# Minibinder design against a DUF458 domain protein

The target is a DUF458 domain-containing protein from the Patescibacteria group, and the sequence used here may be a single domain of it. Its binding site is mostly helical, with contributions from strands and loops, and mixes hydrophobic side chains with polar and charged ones.

Target sequence: MFHSPTHGALELPQVRERILLFLAEEPERKYQLVVGTDSQPHNGSGVDFVTTIVIHRIGYGGIYFWQRVVNKKKYVLRQRMYEEETMSLAMAEIVLALLHKDGVTKYDVEIHVDIGQFGKTREMITEIVGMIRGSGYAVKIKPESYAASKIADRYT

Starting binder, 65 residues long: QEKLKEEREENKIEYNYVRFFKVLLELVLDKAKKGLVSKETAEQAKKYLKEMEKLEKEYEEILAQ

Here is the predicted structure of the unmutated complex.
Amino acid sequence: MFHSPTHGALELPQVRERILLFLAEEPERKYQLVVGTDSQPHNGSGVDFVTTIVIHRIGYGGIYFWQRVVNKKKYVLRQRMYEEETMSLAMAEIVLALLHKDGVTKYDVEIHVDIGQFGKTREMITEIVGMIRGSGYAVKIKPESYAASKIADRYT
Amino acid sequence: QEKLKEEREENKIEYNYVRFFKVLLELVLDKAKKGLVSKETAEQAKKYLKEMEKLEKEYEEILAQ
Repeated sequence: MFHSPTHGALELPQVRERILLFLAEEPERKYQLVVGTDSQPHNGSGVDFVTTIVIHRIGYGGIYFWQRVVNKKKYVLRQRMYEEETMSLAMAEIVLALLHKDGVTKYDVEIHVDIGQFGKTREMITEIVGMIRGSGYAVKIKPESYAASKIADRYT
Repeated sequence: QEKLKEEREENKIEYNYVRFFKVLLELVLDKAKKGLVSKETAEQAKKYLKEMEKLEKEYEEILAQ
């Protein structure tokens, strides 16, 4: 279950539809797709995880969606940061797979994912991002990526 | 015990990296079908995609334990 300030509660197919409509309104513009997860302590115990998806039309506003997951499990800081990155990766994969199926490659979209702090495959990250950049895609991770929650705050 | 827990968390994040990279490589190959990338880039993307498919299967087996 996702939420949007404009459209209320949405399921993933509706999120996809809203993103595609937004891109199609001005197909010649430059866009940023930003995915990130932040967490805060939940009242009393546990952790709130909020994953945010932003489509930013560069210089012309944007739309955004968020999903909240409350976890009663006790997290130390390192575990919480791992979970944030895992949730960001999982959501970015889901969103891109859906949009790829609908031909998003015809738009000029720069991809930002709030990741890159963990993982053994850091060498592969650099290599794959470099190859993707050479193909004309822009993909950015920490520290160059935008924080999705900060961009979403601009539109509330 | 704490070390094993940490290894499982690391394997989970690696799995999600592999899945994310697969989608990005598929986007590159979609451009290649349209003639928008070099032959070298297309061949490299196919090679990496095969590698990601192998890794995905390996991590799925590890995480199923």

All structures here are computed, and every verdict on binding comes from a prediction about the interface rather than a measurement. Each step mutates the parent, meaning the best design so far, and is compared with it. Mutations are always in the binder, and the residues they contact are marked as the target's.

## The contact faces of the two binder helices

Step 1 makes E51M in helix 2, where the glutamate has no lasting contact with the target. By the model, the variant is more likely to bind, and it becomes the parent. The methionine rests against target M124, probably extending the hydrophobic contact along this helix.

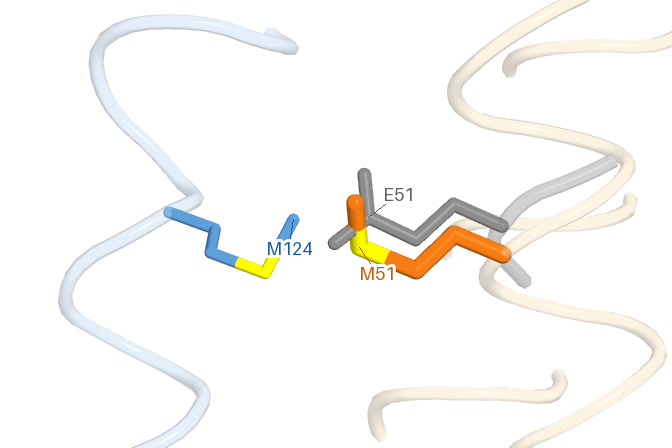
E51M is shown with the old side chain in gray, the new one in orange and target M124 in blue. Throughout, dashed lines are the polar contacts of just the one model drawn; some don't hold up in repeat predictions, and the text doesn't count them.

Step 2 tries E10W/N16T/F20N in helix 1. Binder E10 lies against target Y82 and binder N16 against target L89, while binder F20 sits among target L89, A92, L96, V113 and I115. The model finds this design far less likely to bind. It cannot place the binder reliably, so there are no new contacts to read. Replacing a well-surrounded aromatic ring with a small polar amide is a plausible cause, though none of the mutations is tested alone.

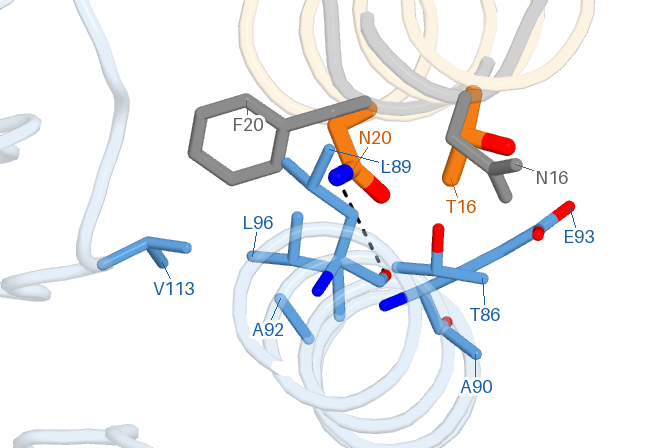
F20N and N16T appear with target T86, L89, A92, L96 and V113.

In step 3, L36Q/Q44M changes a loop leucine with no regular target partner and a glutamine that touches target M131 and hydrogen-bonds to target E127. Predicted binding becomes less likely. The methionine keeps only the contact with target M131, and binder Q36 finds no partner. The lost hydrogen bond may matter, or the leucine may support the binder's own fold.

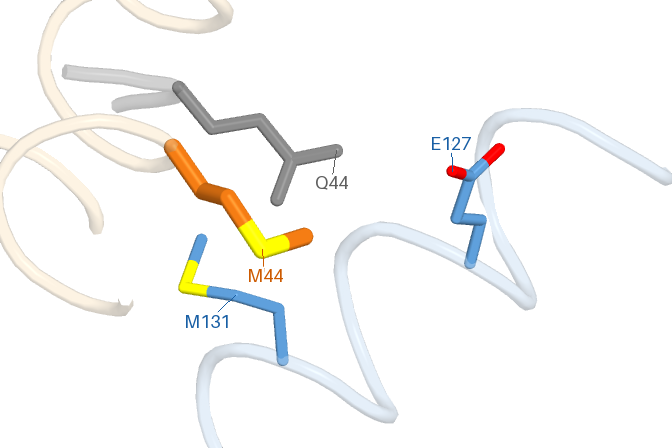
Q44M is drawn beside target E127 and M131.

## Around target E93, H100 and Y137

Step 4 is E26S/V28Y. Binder E26 only grazes target H100, and binder V28 sits against target I132 and S135. The pair leaves the design less likely to bind, according to the model. The serine remains marginal, while the tyrosine keeps the valine's partners, contacts target Y137 and hydrogen-bonds to target S135. Binder K31 loses its hydrogen bond to the backbone of that same serine, so the bulky ring may be disturbing its neighbours.

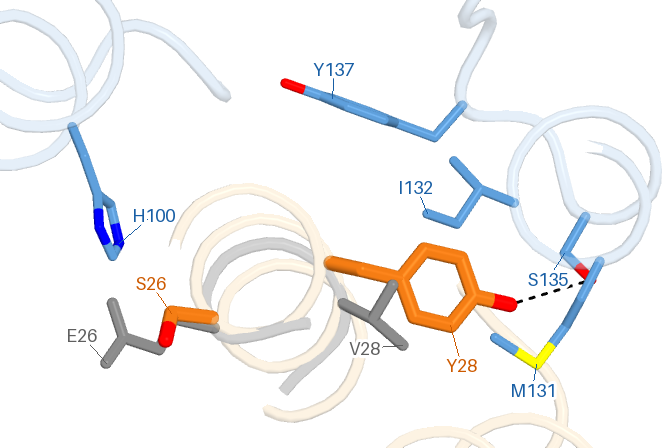
V28Y and E26S are shown with target H100, I132, S135 and Y137.

Step 5, R19A, shortens an arginine that lies along target E93 and forms a salt bridge with it. The model rates binding as less likely. Alanine hardly reaches the glutamate and no other contact changes, which suggests that the arginine's charge pairing and reach are useful here.

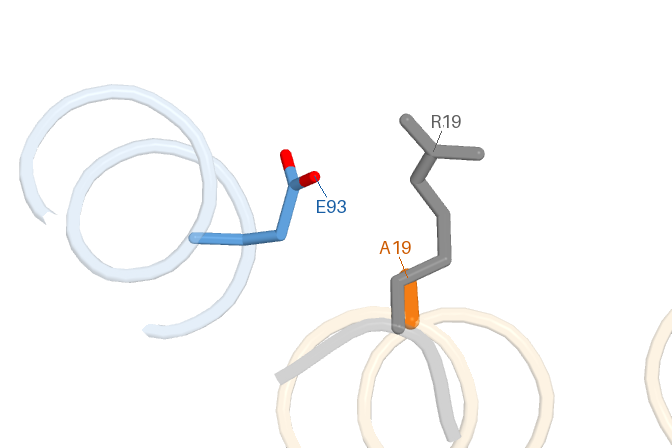
R19A is drawn with target E93.

Step 6 combines K12R/L27K. Binder K12 brushes target T86, and binder L27 rests on target H100 and Y137. This variant is far less likely to bind in the prediction. The arginine gains a salt bridge to target E83. The new lysine keeps the leucine's partners and hydrogen-bonds to target H100 and the backbone of target L96. A likely explanation is that these bonds do not repay the cost of taking a charge out of water and into a largely hydrophobic spot, although K12R may share the blame.

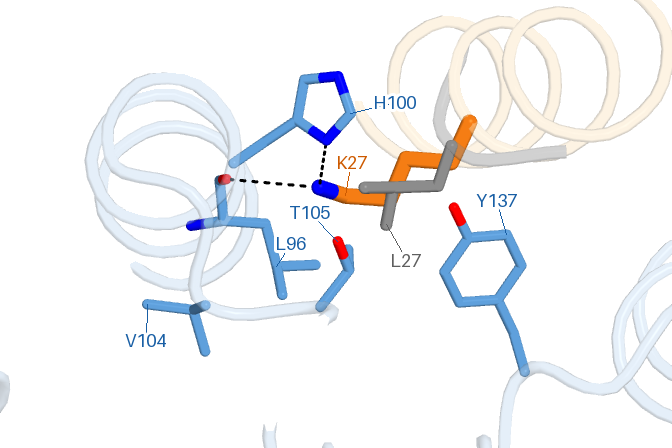
L27K appears among target L96, H100, V104, T105 and Y137.

## Between target E85, L89 and I125

Step 7 makes Y17L/L27M, in a parent that still carries only E51M. Binder Y17 contacts target L89, I115, T121 and R122, and hydrogen-bonds to target E85 and the backbone of target G116. Binder L27 touches target H100 and Y137. The model judges the result more likely to bind, and both mutations are kept.

Binder L17 gives up the hydrogen bonds and nestles against target L89, I115, R122 and I125, while binder M27 adds target L96 and T105 to that position's partners. Both sites appear to suit nonpolar side chains that can adapt to the surface, but the gain cannot be assigned to either one.

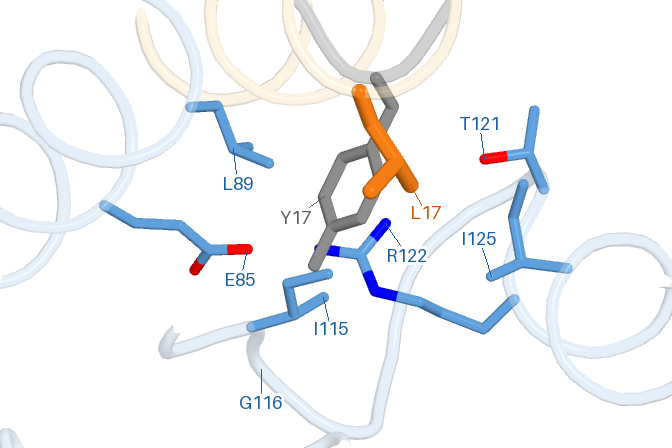
Y17L is shown with target E85, L89, I115, G116, R122 and I125.

Step 8, L17K, replaces the leucine now touching target L89, I115, R122 and I125. Binding is less likely, by the model, so the leucine stays. Lysine forms a salt bridge with target E85 and hydrogen bonds to the backbone of target G116 and F118, but loses target R122 and I125. Burying the charge probably costs more than these polar contacts return.

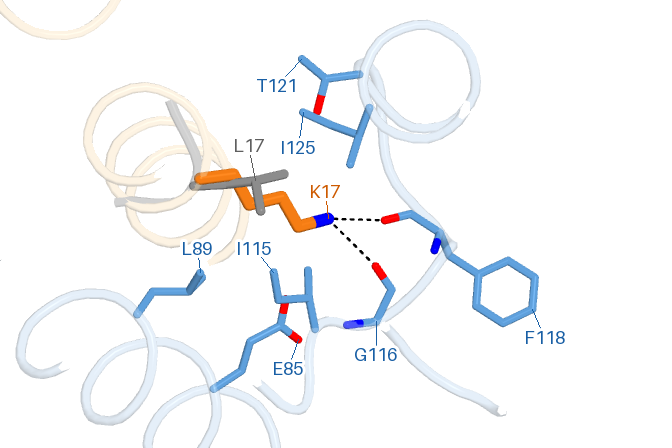
L17K is drawn with target E85, L89, I115, G116, F118 and I125.

## The target helix at Y82 and the patch at M124

Step 9 introduces E9A/K12M/I13V. Binder E9 touches target Y82 and sits near the like charge of target E83. Binder K12 skims target T86, and binder I13 meets target Y82 and E85. Together the mutations make binding more likely in the model, and all three pass into the parent.

The alanine contacts target Q79 and Y82, and the methionine settles onto target T86. The valine keeps the isoleucine's partners and adds a hydrogen bond from its backbone to target T86. Relief of charge repulsion and a closer fit between the helices could both contribute.

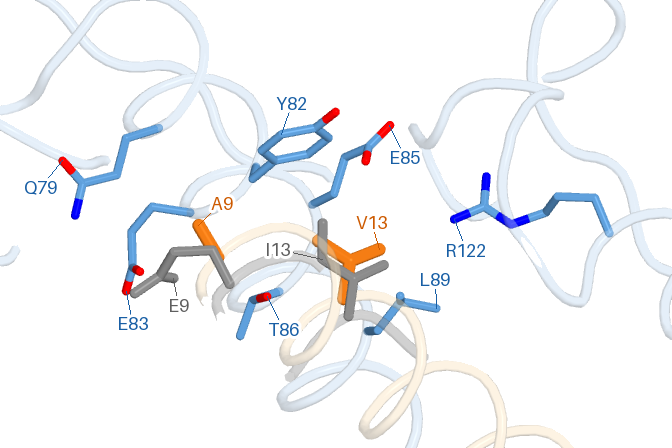
I13V and E9A appear with target Q79, Y82, E83, E85 and T86.

Step 10 tests K5E/M52L, where binder K5 contacts target V76 and binder M52 contacts target M124 and I128. The predicted chance of binding hardly moves, and the parent is retained. The glutamate hydrogen-bonds to target Q79 instead, and the leucine covers the same residues as the methionine, suggesting that either nonpolar side chain serves there.

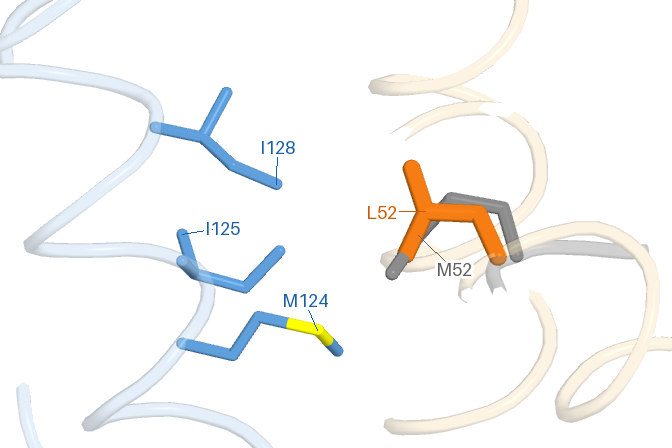
M52L is shown beside target M124, I125 and I128.

Step 11 makes N16Y at an asparagine that touches target L89. By the model, the variant is about as likely to bind as the parent, and it is not carried forward. Tyrosine spreads over target T86, L89 and A90, and the contacts do not explain why this wider footprint brings no gain.

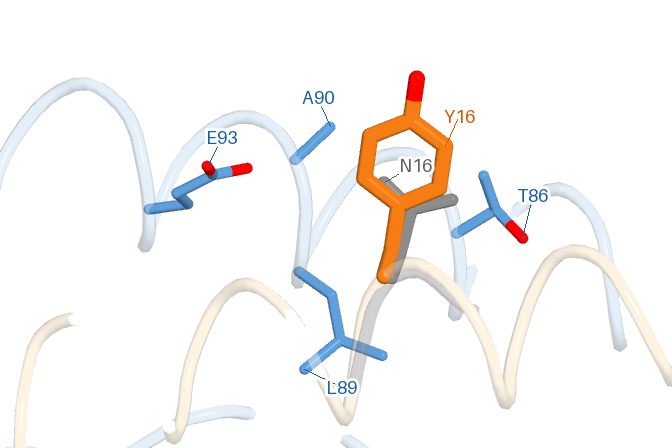
N16Y is drawn with target T86, L89, A90 and E93.

## The middle of binder helix 1 and the interface margins

Step 12 is N11Q/L17D/F20W. Binder N11 hydrogen-bonds to target K120, and binder L17 contacts target L89 and I125. Binder F20 is surrounded by target L89, A92, E93, L96, I111 and V113. The modelled design is far less likely to bind, and no dependable bound arrangement emerges. Aspartate would put a charge where lysine already fares poorly, and tryptophan may be too large for the phenylalanine's pocket, but their effects cannot be separated.

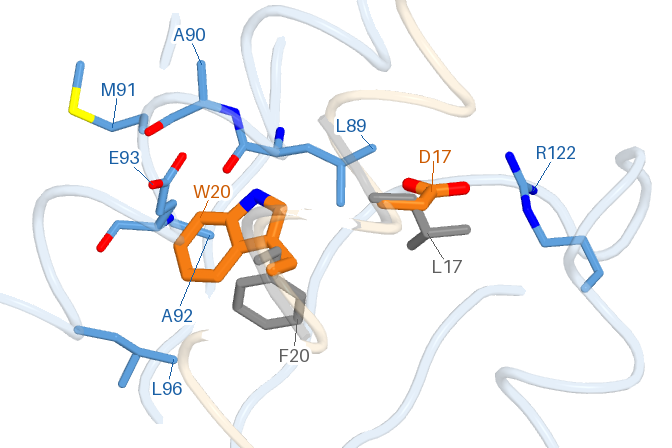
F20W and L17D are overlaid on the parent's pose, with target L89, A92, E93, L96 and R122.

Step 13 brings together K5E/N16Y/E26Y, at residues that respectively touch target V76, touch target L89 and graze target H100. The model sees essentially no change in the likelihood of binding, so the parent stands. Binder E5 again hydrogen-bonds to target Q79, binder Y16 covers target T86, L89 and A90, and binder Y26 scarcely reaches target H100. These positions seem tolerant of substitution.

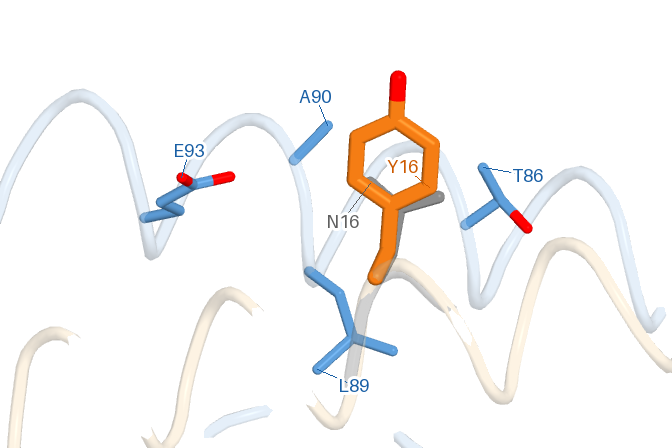
N16Y appears alongside target T86, L89, A90 and E93.

In step 14, N16Y/Q44E alters the asparagine on target L89 and the glutamine on target M131. Binding is predicted to be about as likely as before, and neither mutation is kept. The tyrosine repeats its wider contacts, and the glutamate stays on target M131. In this parent, binder Q44 already lacks its hydrogen bond to target E127, so that bond looks dispensable and the cause of step 3's result remains uncertain.

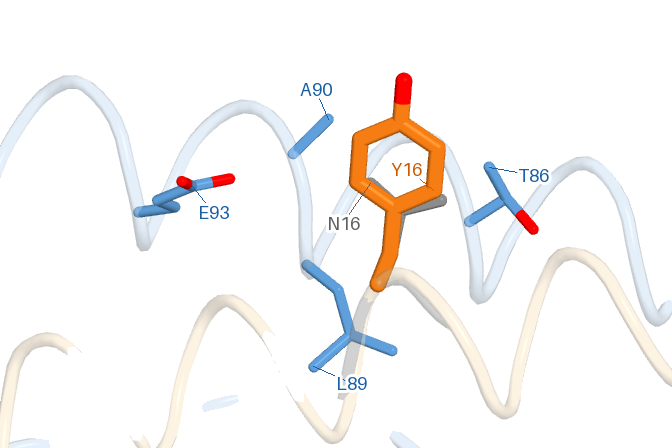
Target T86, L89, A90 and E93 are drawn around N16Y.

Step 15 applies E14T/L25I. Binder E14 lies against target G119 and K120, hydrogen-bonds to the side chain and backbone of target T121, and forms a salt bridge with target R122. Binder L25 contacts target I128. The model finds the variant about equally likely to bind, leaving the parent in place. The threonine only just reaches target T121, and the isoleucine merely brushes target I128 and M131. The polar network may be worth little overall, or new contacts from binder V28, T41 and A45 to target M131 may compensate.

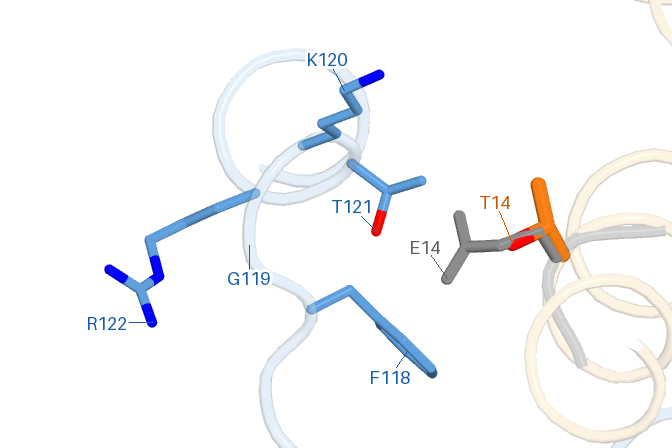
E14T is shown with target F118, G119, K120, T121 and R122.

Step 16, K54E, reverses the charge of a helix 2 residue with no persistent target contact. The computed likelihood of binding stays level, and the parent is unchanged. The glutamate also has no partner on the target, which probably explains the indifference.

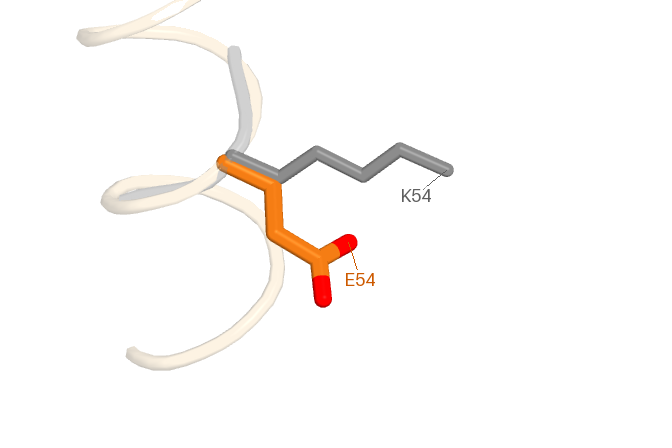
K54E is shown alone, with no target residue near enough to draw.

Step 17 makes E10V/E26V/M27Q. Binder E10 contacts target Y82, binder E26 skims target H100, and binder M27 rests against target H100, T105 and Y137. By the model, binding becomes far less likely. Binder V10 still meets target Y82, while binder V26 has no stable contact. The glutamine hydrogen-bonds to target Y137 and the backbone of target L96 but loses target T105. As in step 6, a polar residue at position 27 accompanies a large drop despite new hydrogen bonds. This points to a hydrophobic preference, though neither step isolates it.

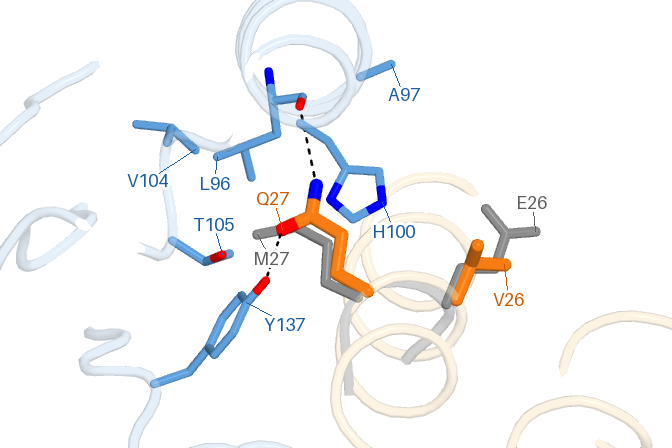
M27Q and E26V appear with target L96, H100, V104, T105 and Y137.

## The interface as a whole

The best design is the one from step 9, carrying E9A/K12M/I13V/Y17L/L27M/E51M. The model considers it far more likely to bind than the starting binder and predicts its interface with confidence.

Final binder: QEKLKEERAENMVEYNLVRFFKVLLEMVLDKAKKGLVSKETAEQAKKYLKMMEKLEKEYEEILAQ

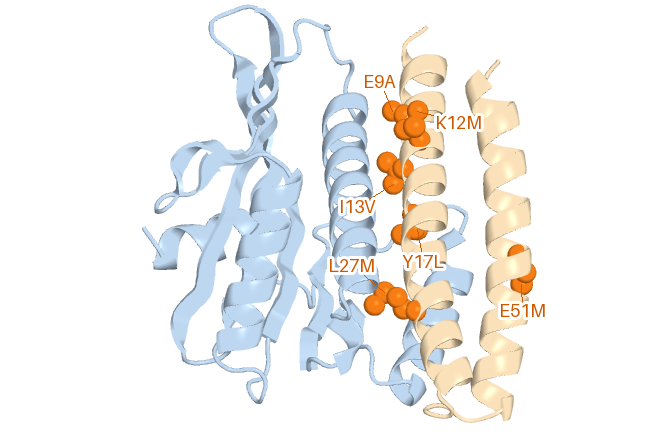
The whole final complex is shown with the target in pale blue, the binder in pale orange and the side chains that differ from the start as orange spheres.

The predictions favor a continuous hydrophobic face on binder helix 1. Its centre has leucine at 17 between target L89 and I125, phenylalanine at 20 reaching target I111 and V113, and a nonpolar residue such as methionine at 27 beside target H100 and Y137. Binder F21, V23, L24 and a compact V28 complete that face, though the first three are never varied. At its edge, arginine at 19 is favored opposite target E93.

Toward target Y82 and T86, the preferred combination is uncharged, with alanine at binder position 9, methionine at 12 and valine at 13. On helix 2, binder Y48, M51, M52 and L55 cover the patch around target M124, with methionine preferred to glutamate at 51. Binder positions 5, 14, 16, 25 and 54 each accept at least one substitution with little predicted effect.

The predictions argue against a charge at binder position 17 and against trimming 19 to alanine. Less certainly, because the evidence comes from combined mutations, they disfavor polar side chains at 27, replacing the phenylalanine at 20, and a bulky ring at 28. Along the hydrophobic face, they favor a well-fitting nonpolar side chain over one that adds hydrogen bonds or a salt bridge.